Residue-by-residue notes on a 72-residue minibinder against a PNPOx-family protein

The target is a pyridoxamine 5'-phosphate oxidase family protein from Actinomycetes, and the sequence here may be one domain of it. Proteins of this family typically bind flavin cofactors.

Target sequence: MLDAPAWADEELLAQLGEGPHVIPVSAPVRADHRTILLSLHHSRDSLARLRARPEVALLILGDDVACTARGSARVVSERMSGASDYAAVEIRVTDVDDHRAGAPDGDGLAHRVRILESLAAIRRRCQVAGATSQTR

The site has three parts. An N-terminal loop, centred on W7, runs into a short helix carrying E10, L12, L13 and A14. Beside them are the strands around H21 to V25 and E55 to L61, largely nonpolar. Charged residues sit at the rim: D9, R49, R53, R70 and D97.

Starting design: GILDAIDKGKARFVLAQYFAGKNPRYRKLARRLLKELAERLKGVKTEEEAERVVDEFNEEIKEEIRKARKKQ

Co-folded model of the target and the binder:
């Protein structure tokens, strides 16, 4: 009997239509306390997936940060000015999970508030072009 | 902190798609899945290795969905 990964929930996975899919993306830009902007190269798969299901999560990993910003995505520009191969995507963040060792499992309200407030403090809502690079 | 990582490009970013709605069970699945991916990307130093880790993780997701459906 093969062991299921710790993340798997077999009953729920059997019920999913399209399963979760992950892609690396370039550095996003924060537009306000709950809004993250990023660019996606015009590809039928990634943008079509967003239109079909707008629920997304952005995993953010650095030396002293490991967290996920969950939210809803929408295309706010089909072709970015100055980078027409890219669409601009807006994520409205509703929740943040902290994955660091010792962090509470699930949604710590105080931690989520701090992260959303920090995102808000840097208001770069109109700087979409500065976030266009993707790591591939 | 987290703000510096986003603004300075010193962090790795992965977008996860097809996370089902607001159902708490789906949210728990997504949280666990992304925590696992975060562990696998820990210590990864090159973009090429990171892409391979992400590609392999996508294949694992597909395989787990396939296995779960066969048990229906």
């Amino acid at each position: 009997m093969l062991d299921a990964p710790a993340w798997a929930d077999e009953e729920l996975l059997a019920q999913l239509g399209e399963g979760p899919h992950v892609i690396p993306v370039s550095a996003p830009v924060r537009a306000d306390h709950r809004t993250i902007l990023l660019s996606l190269h015009h590809s039928r798969d990634s943008l079509a997936r967003l239109r079909a299901r707008p629920e997304v999560a952005l995993l953010i990993l650095g030396d002293d940060v490991a967290c996920t910003a969950r939210g809803s995505a929408r295309v706010v520009s089909e072709r970015m000015s100055g980078a027409s191969d890219y669409a601009a995507v807006e994520i409205r963040v509703t929740d943040v999970d902290d994955h660091r060792a010792g962090a509470p499992d699930g949604d710590g309200l105080a931690h989520r508030v701090r992260i959303l407030e920090s995102l808000a403090a840097i208001r770069r809502r109109c700087q979409v072009a500065g976030a266009t690079s993707q790591t591939r | 902190g987290i703000l510096d990582a986003i603004d300075k490009g010193k962090a790795r970013f992965v977008l996860a798609q097809y996370f089902a709605g607001k159902n708490p069970r789906y949210r728990k699945l997504a949280r666990r899945l992304l925590k696992e991916l975060a562990e696998r990307l820990k210590g990864v130093k090159t973009e090429e290795e990171a892409e391979r880790v992400v590609d392999e993780f996508n294949e694992e997701i597909k395989e787990e969905i396939r296995k779960a459906r066969k048990k229906q």

The binder has one strand (around residues 12 to 18) and two helices. Its strand forms backbone hydrogen bonds with both target strands, while its helices cover W7, the short target helix and nearby strand residues. Everything here is computed: the structures are predicted, and every verdict on binding is itself a prediction, drawn from how those modelled interfaces score and not from a binding experiment.

"The template" means the running best, which at first is the starting design. Each mutant is compared with it.

1. The first replacement is E51P, early in the binder's second helix. E51 has no steady contact with the target. The E51P mutant will presumably show binding about on par with the template, so the template stays. P51 touches nothing steadily either. Elsewhere, binder E60 loses its hydrogen bond to target W7, while binder V54 gains packing on I23. The likely reason for the small effect is that this side chain has no direct role at the interface.

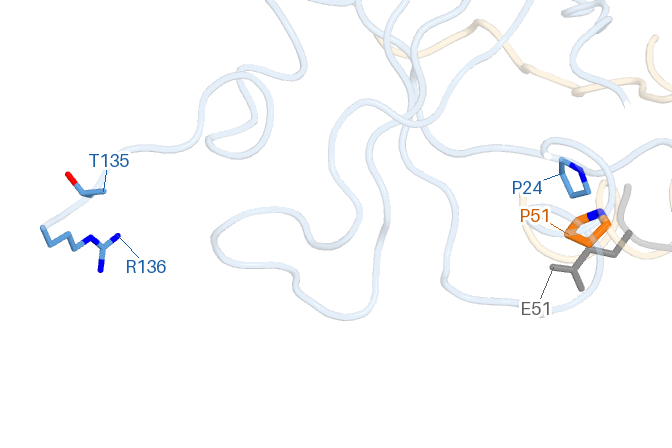
Close-up of E51P, with the old side chain gray, the new one orange, and target residues P24, T135 and R136 blue. Here and below, any dashes link polar atoms that lie close in one sampled model; the description keeps to bonds found in a majority of the models.

2. L15Y is in the binder's strand. L15 packs on target I23 and V56 and shares a backbone hydrogen bond with I23. So, the L15Y mutant versus the template: they are predicted to bind about the same, and the template stays. Y15 keeps the backbone bond and reaches further, adding V25, L38, L40 and I91. Meanwhile binder L29, R32 and L33 lose contacts with A8, W7 and P20. Perhaps the larger ring's gains are offset by those losses.

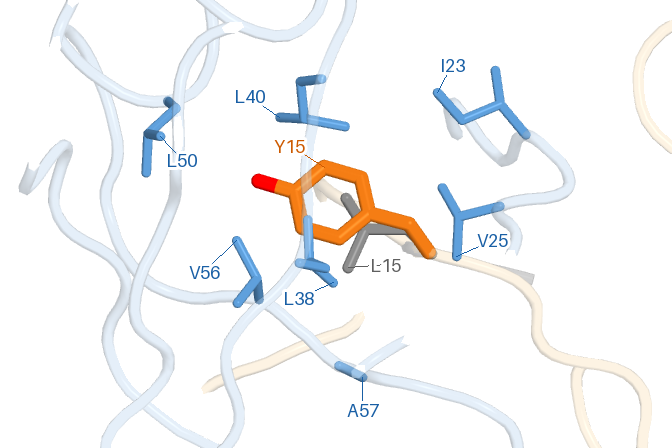
Close-up of L15Y with target residues I23, V25, L38, L40, L50, V56 and A57.

3. F13M is two residues back in the same strand. F13 packs on target V25, P28, L58 and I60, and its backbone bonds to V25. Per the model, F13M probably lowers affinity for the target, and the template stays. M13 keeps the backbone bond and most of the packing but loses side-chain contact with V25. A likely reason is that a flexible methionine fills this nonpolar pocket less fully than a phenyl ring.

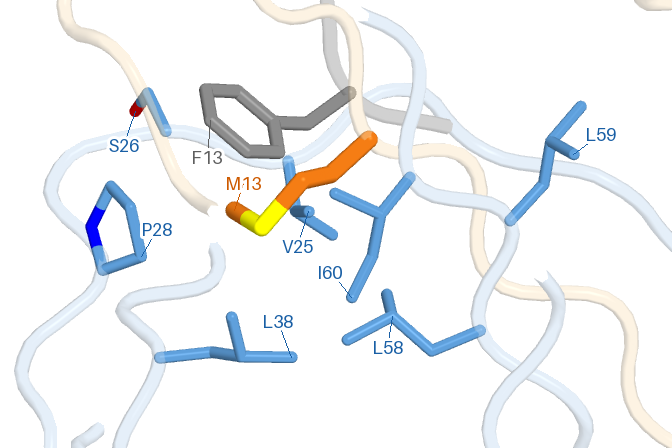
Close-up of F13M with target residues V25, S26, P28, L38, L58, L59 and I60.

4. R69I is near the end of the second helix. R69 packs on target A14, and its side chain hydrogen-bonds to the backbone of L16 and G17. The R69I mutant is predicted to show weaker binding than the template, which stays. I69 packs on L13 instead, the whole pose shifts, and binder R25 loses its salt bridge with E11. Isoleucine cannot replace the arginine's hydrogen bonds, which probably matters here.

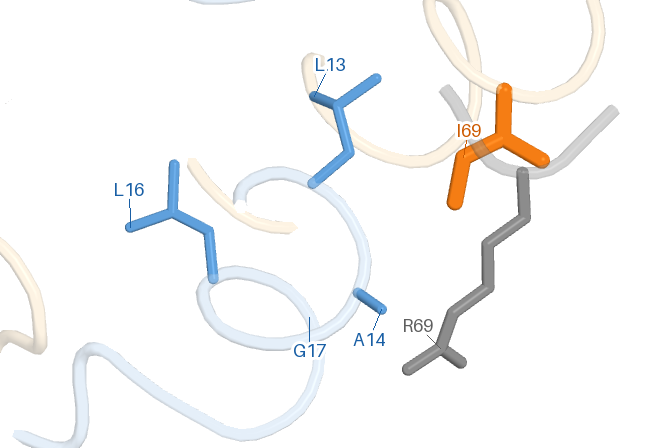
Close-up of R69I with target residues L13, A14, L16 and G17.

5. R69M tests the same arginine, with the same A14 packing and backbone hydrogen bonds at stake, using a longer, more flexible nonpolar chain. So, the R69M mutant versus the template: it is expected to bind weaker, and the template stays. M69 makes only faint contact with target L13. As with isoleucine, the lost polar contacts are the likely reason, so extra length alone doesn't seem to help.

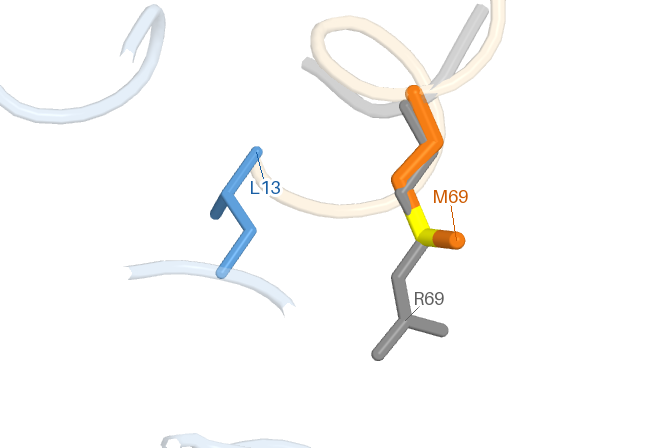
Close-up of R69M, the old binder laid onto the new pose, with target residue L13.

6. This mutant combines L15F + Q17L + L29I. L15 is as described above. Q17 pairs with target H21 through its backbone, bonds to the backbone of S46 through its side chain, and packs on R49. L29, in the first helix, packs on W7, A8, L12 and L13. Per the model, the trio probably leaves affinity for the target about unchanged, and the template stays. The pose shifts: F15 now pairs with L59 and L17 with A57, while L17 packs on P20, H21 and V22. I29 keeps W7 and L12 and adds A6. New nonpolar packing may balance what is lost, but the three effects can't be separated.

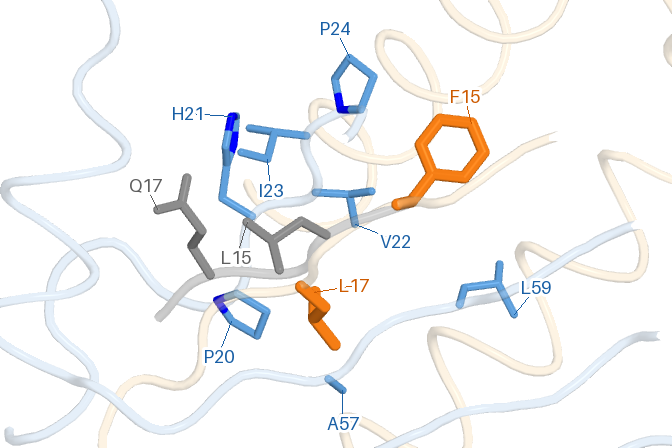
Close-up of L15F and Q17L, the old binder laid onto the new pose, with target residues P20, H21, V22, I23, P24, A57 and L59.

7. A68V is in the second helix, where A68 packs on target E10, L13 and A14. The A68V mutant is predicted to show weaker binding than the template, which stays. V68 touches the same three residues, but neighbouring binder residues I65 and R69 lose their packing on L13 and A14. The bulkier side chain may crowd a spot that suits alanine.

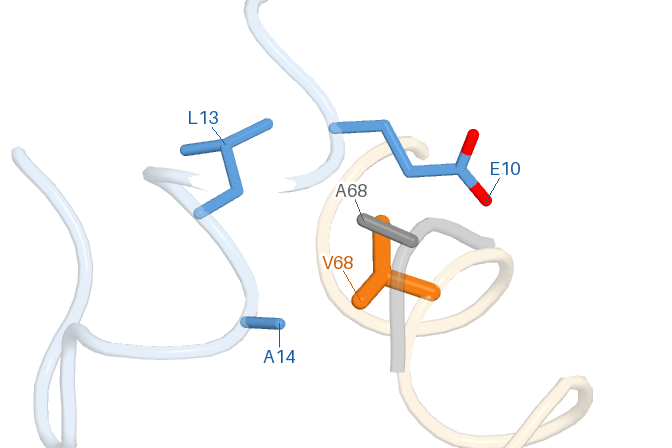
Close-up of A68V with target residues E10, L13 and A14.

8. Q17D returns to the strand position that pairs with H21, bonds to the backbone of S46 and packs on R49. So, the Q17D mutant versus the template: it is predicted to bind tighter, and it becomes the new template. D17 keeps the backbone pairing with H21, adds a side-chain bond to that residue's backbone, hydrogen-bonds to S46 and forms a salt bridge with R49. A negative charge facing the target's positive R49 is the likely benefit.

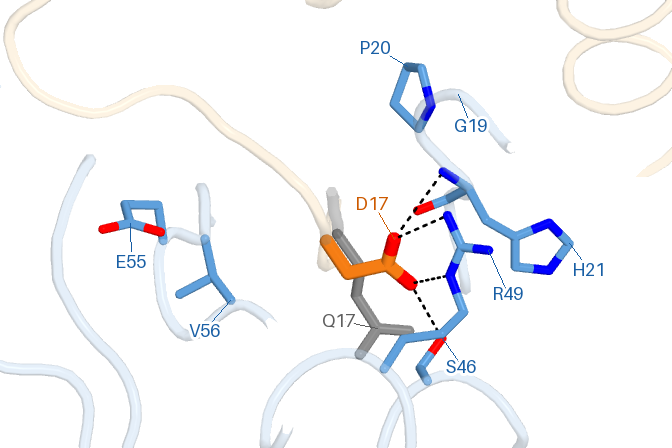
Close-up of Q17D with target residues G19, P20, H21, S46, R49, E55 and V56.

9. A20D is in the loop after the strand. A20 has no steady contact with the target. Per the model, A20D probably boosts affinity for the target, and the mutant becomes the template, now carrying Q17D + A20D. Yet D20 makes no steady contact either, and no other contact changes. The contacts don't explain this result.

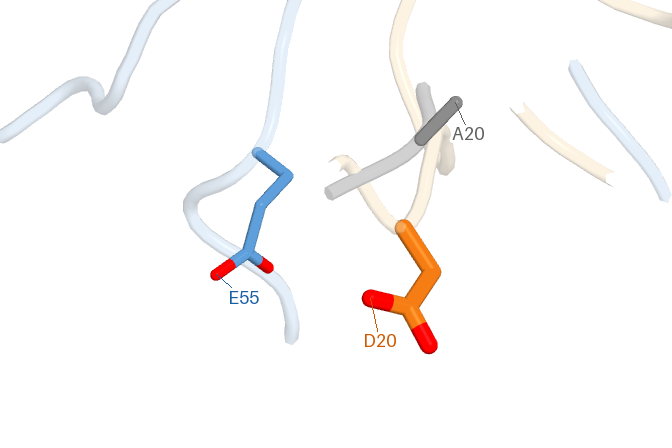
Close-up of A20D with target residue E55.

10. V14P is mid-strand. V14 packs on target V22 and L59 and pairs with L59 through its backbone. The V14P mutant is predicted to show far weaker binding than the template, which stays. P14 keeps the L59 contacts in the model but loses V22, and binder F13, L37 and V54 each lose a contact too. Proline has no backbone N–H and generally suits strands poorly, which may be part of the reason.

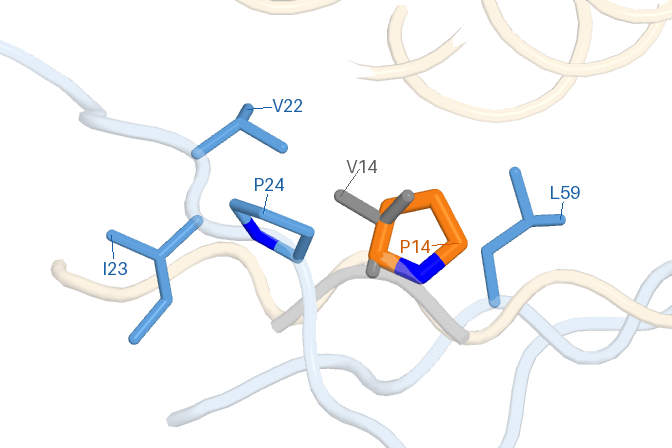
Close-up of V14P with target residues V22, I23, P24 and L59.

11. L34R + E36K + L37M changes three first-helix residues. L34 packs on target T68, E36 on W7, and L37 on V22 and L59. So, the triple mutant versus the template: it is expected to bind much weaker, and the template stays. K36 and M37 keep their predecessors' contacts. R34 gains a salt bridge with D97 but sits close to R70, a like charge. That repulsion may contribute, though no single replacement can be blamed.

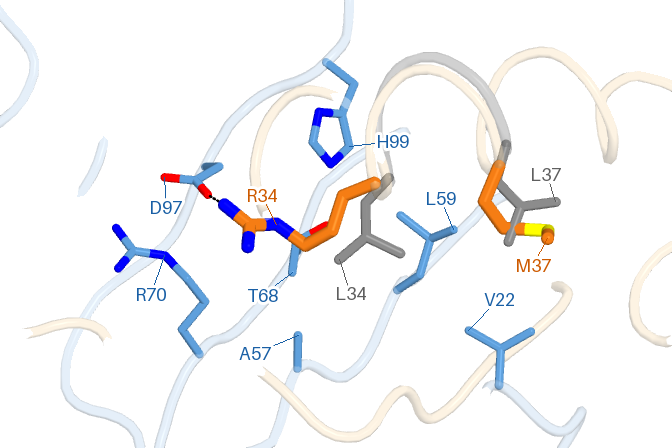
Close-up of L34R and L37M with target residues V22, A57, L59, T68, R70, D97 and H99.

12. R12A + L15F + E64L spans the strand and second helix. R12 pairs with target L61 through its backbone, L15 pairs with I23 and packs on I23, L40 and V56, and E64 packs on P5 and W7. Per the model, the trio probably lowers affinity for the target by a large margin, and the template stays. The pose shifts, A12 and F15 are left with only faint contacts, and L64 packs on A4 instead. Lost strand pairing is a plausible cause, but the replacements aren't separated.

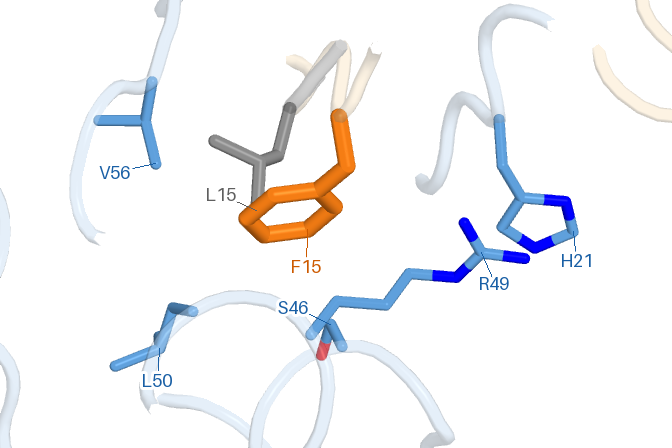
Close-up of L15F, the old binder laid onto the new pose, with target residues H21, S46, R49, L50 and V56.

13. Y26M + L37I is in the first helix. Y26 packs on target L12 and L16, and L37 on V22 and L59. The double mutant is predicted to show weaker binding than the template, which stays. M26 keeps both leucines, while I37 loses V22 and only grazes L59. The reduced nonpolar contact at 37 may be the reason, though Y26M could contribute.

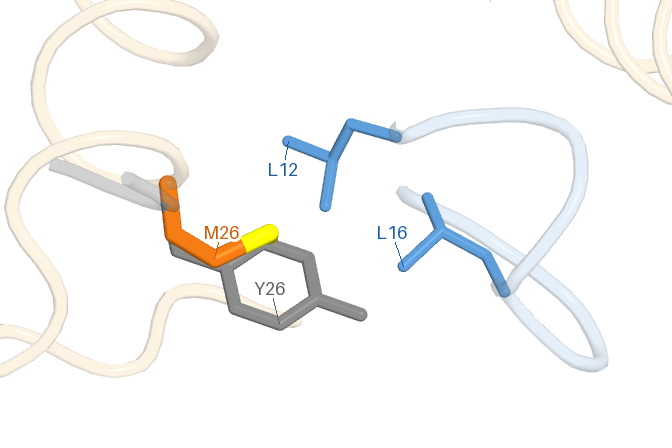
Close-up of Y26M with target residues L12 and L16.

14. A16M + F19P is at the end of the strand and the loop beyond it. A16 pairs with target A57 through its backbone, and F19 packs on P20. So, the double mutant versus the template: it is predicted to bind tighter, and it becomes the new template. M16 keeps the pairing and adds packing on P20 and V22. P19 packs on L16, P20 and R53, and binder D17 gains a salt bridge with R53. Methionine's larger nonpolar surface may help, but the two replacements share the credit.

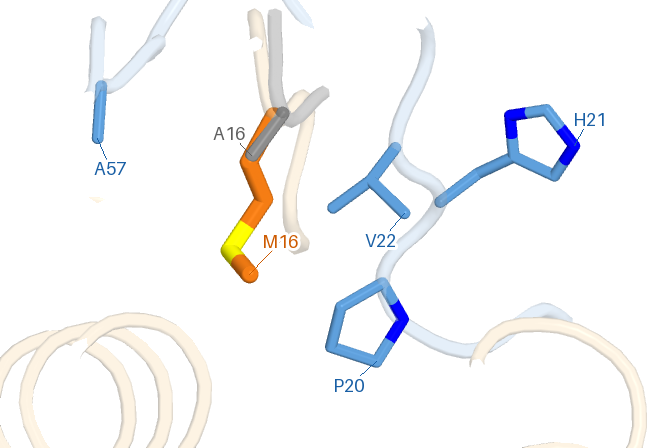
Close-up of A16M with target residues P20, H21, V22 and A57.

15. F13Y + L33I + I65V alters three nonpolar residues. F13 packs on target V25, P28, L58, I60 and I122, L33 on W7 and P20, and I65 on L13 and L16. Per the model, the trio probably lowers affinity for the target, and the template stays. Y13 loses L58 and I122, I33 keeps its contacts, and V65 makes only light contact with target L13, L16 and G19. Reduced nonpolar packing is the likely reason, without a clear culprit.

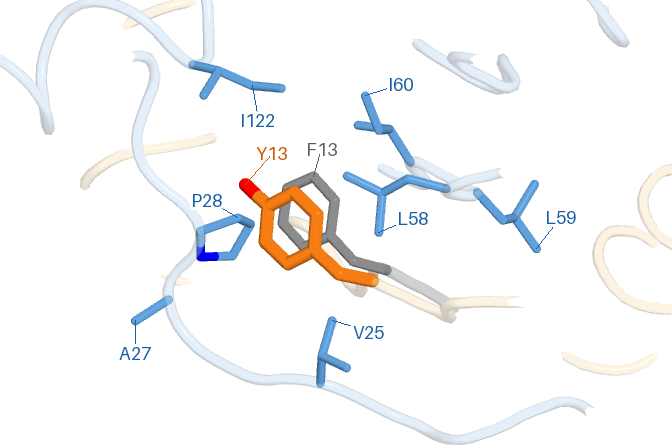
Close-up of F13Y with target residues V25, A27, P28, L58, L59, I60 and I122.

16. L41N is toward the end of the first helix, where L41 packs on target L61. The L41N mutant is predicted to show weaker binding than the template, which stays. N41 still rests against L61, but a polar amide is a poorer partner for leucine, which is the likely reason. Binder F13, D17 and Y18 also each lose a contact.

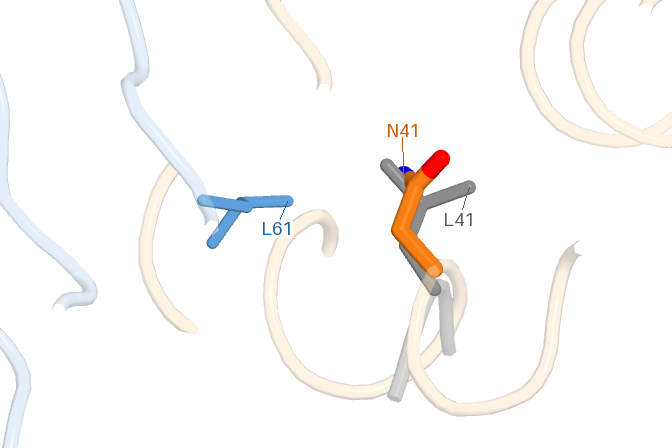
Close-up of L41N with target residue L61.

17. I2P + K8S + A30Y changes two N-terminal loop residues and one in the first helix. I2 packs on target V65, while K8 and A30 have no steady contact. So, the triple mutant versus the template: it is expected to bind tighter, and it becomes the new template. P2 and S8 make no steady contact, but Y30 packs on P20. That added aromatic contact may help, though the gain belongs to the trio as tested.

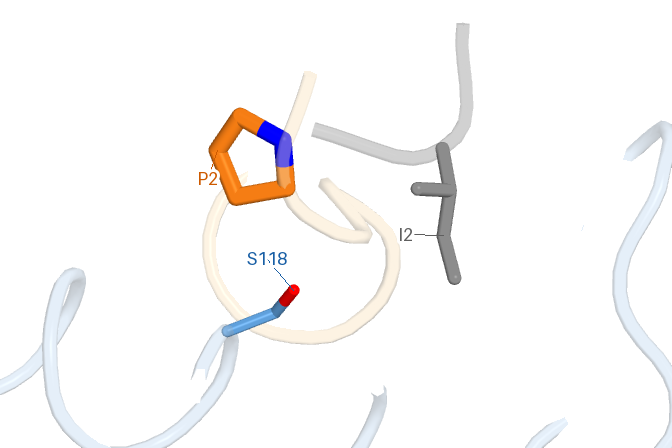
Close-up of I2P, the old binder laid onto the new pose, with target residue S118.

18. R32P + R69M changes one arginine in each helix. R32 packs on target W7 and bonds to its backbone, and R69 packs on A14 and bonds to the backbone of L16 and G17. Per the model, the pair probably lowers affinity for the target, and the template stays. P32 and M69 keep the packing but lose all those side-chain hydrogen bonds, which is the likely reason. Binder D17 also loses its R53 contacts.

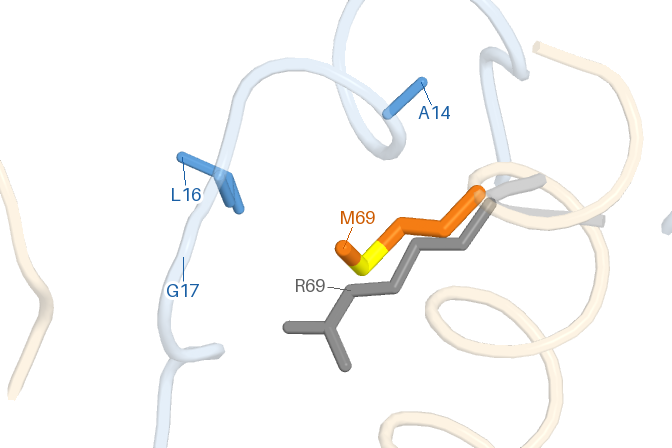
Close-up of R69M with target residues A14, L16 and G17.

The overall best is therefore the template from mutant 17, carrying I2P + K8S + A16M + Q17D + F19P + A20D + A30Y. It is predicted to bind far more strongly than the starting design, with a confidently modelled interface.

Final design: GPLDAIDSGKARFVLMDYPDGKNPRYRKLYRRLLKELAERLKGVKTEEEAERVVDEFNEEIKEEIRKARKKQ

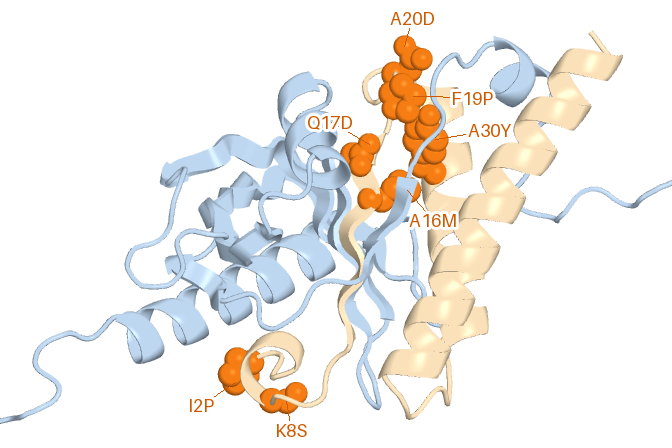
The whole final complex, with the target pale blue, the binder pale orange, and the side chains that differ from the start shown as orange spheres.

What does this target want from a binder? The predictions favor a strand at binder residues 12 to 18 that pairs with both target strands. Position 13 favors phenylalanine: methionine there is predicted to lower affinity on its own, and tyrosine is too, though it was tried only in company. Position 14 favors valine and should avoid proline. Position 15 is more forgiving, since tyrosine is predicted to match leucine roughly, while phenylalanine gives mixed results in combinations.

At 17, aspartate suits the target's R49 and later R53. Methionine at 16, proline at 19 and tyrosine at 30 belong to combinations predicted to improve binding, so their individual value is unproven. Aspartate at 20 is predicted to help on its own, for no visible reason.

On the helices, the predictions favor leucine at 41 against L61, and probably leucine at 37 against V22 and L59. They favor a small alanine at 68 beside the target's short helix, and arginine at 69 to hold the backbone of L16 and G17. Arginine at 32 probably does similar work at W7. The predictions advise against swapping those arginines for side chains that can't hydrogen-bond, adding bulk at 68, or putting a polar amide at 41. With less certainty, they also suggest caution about adding positive charge near R70.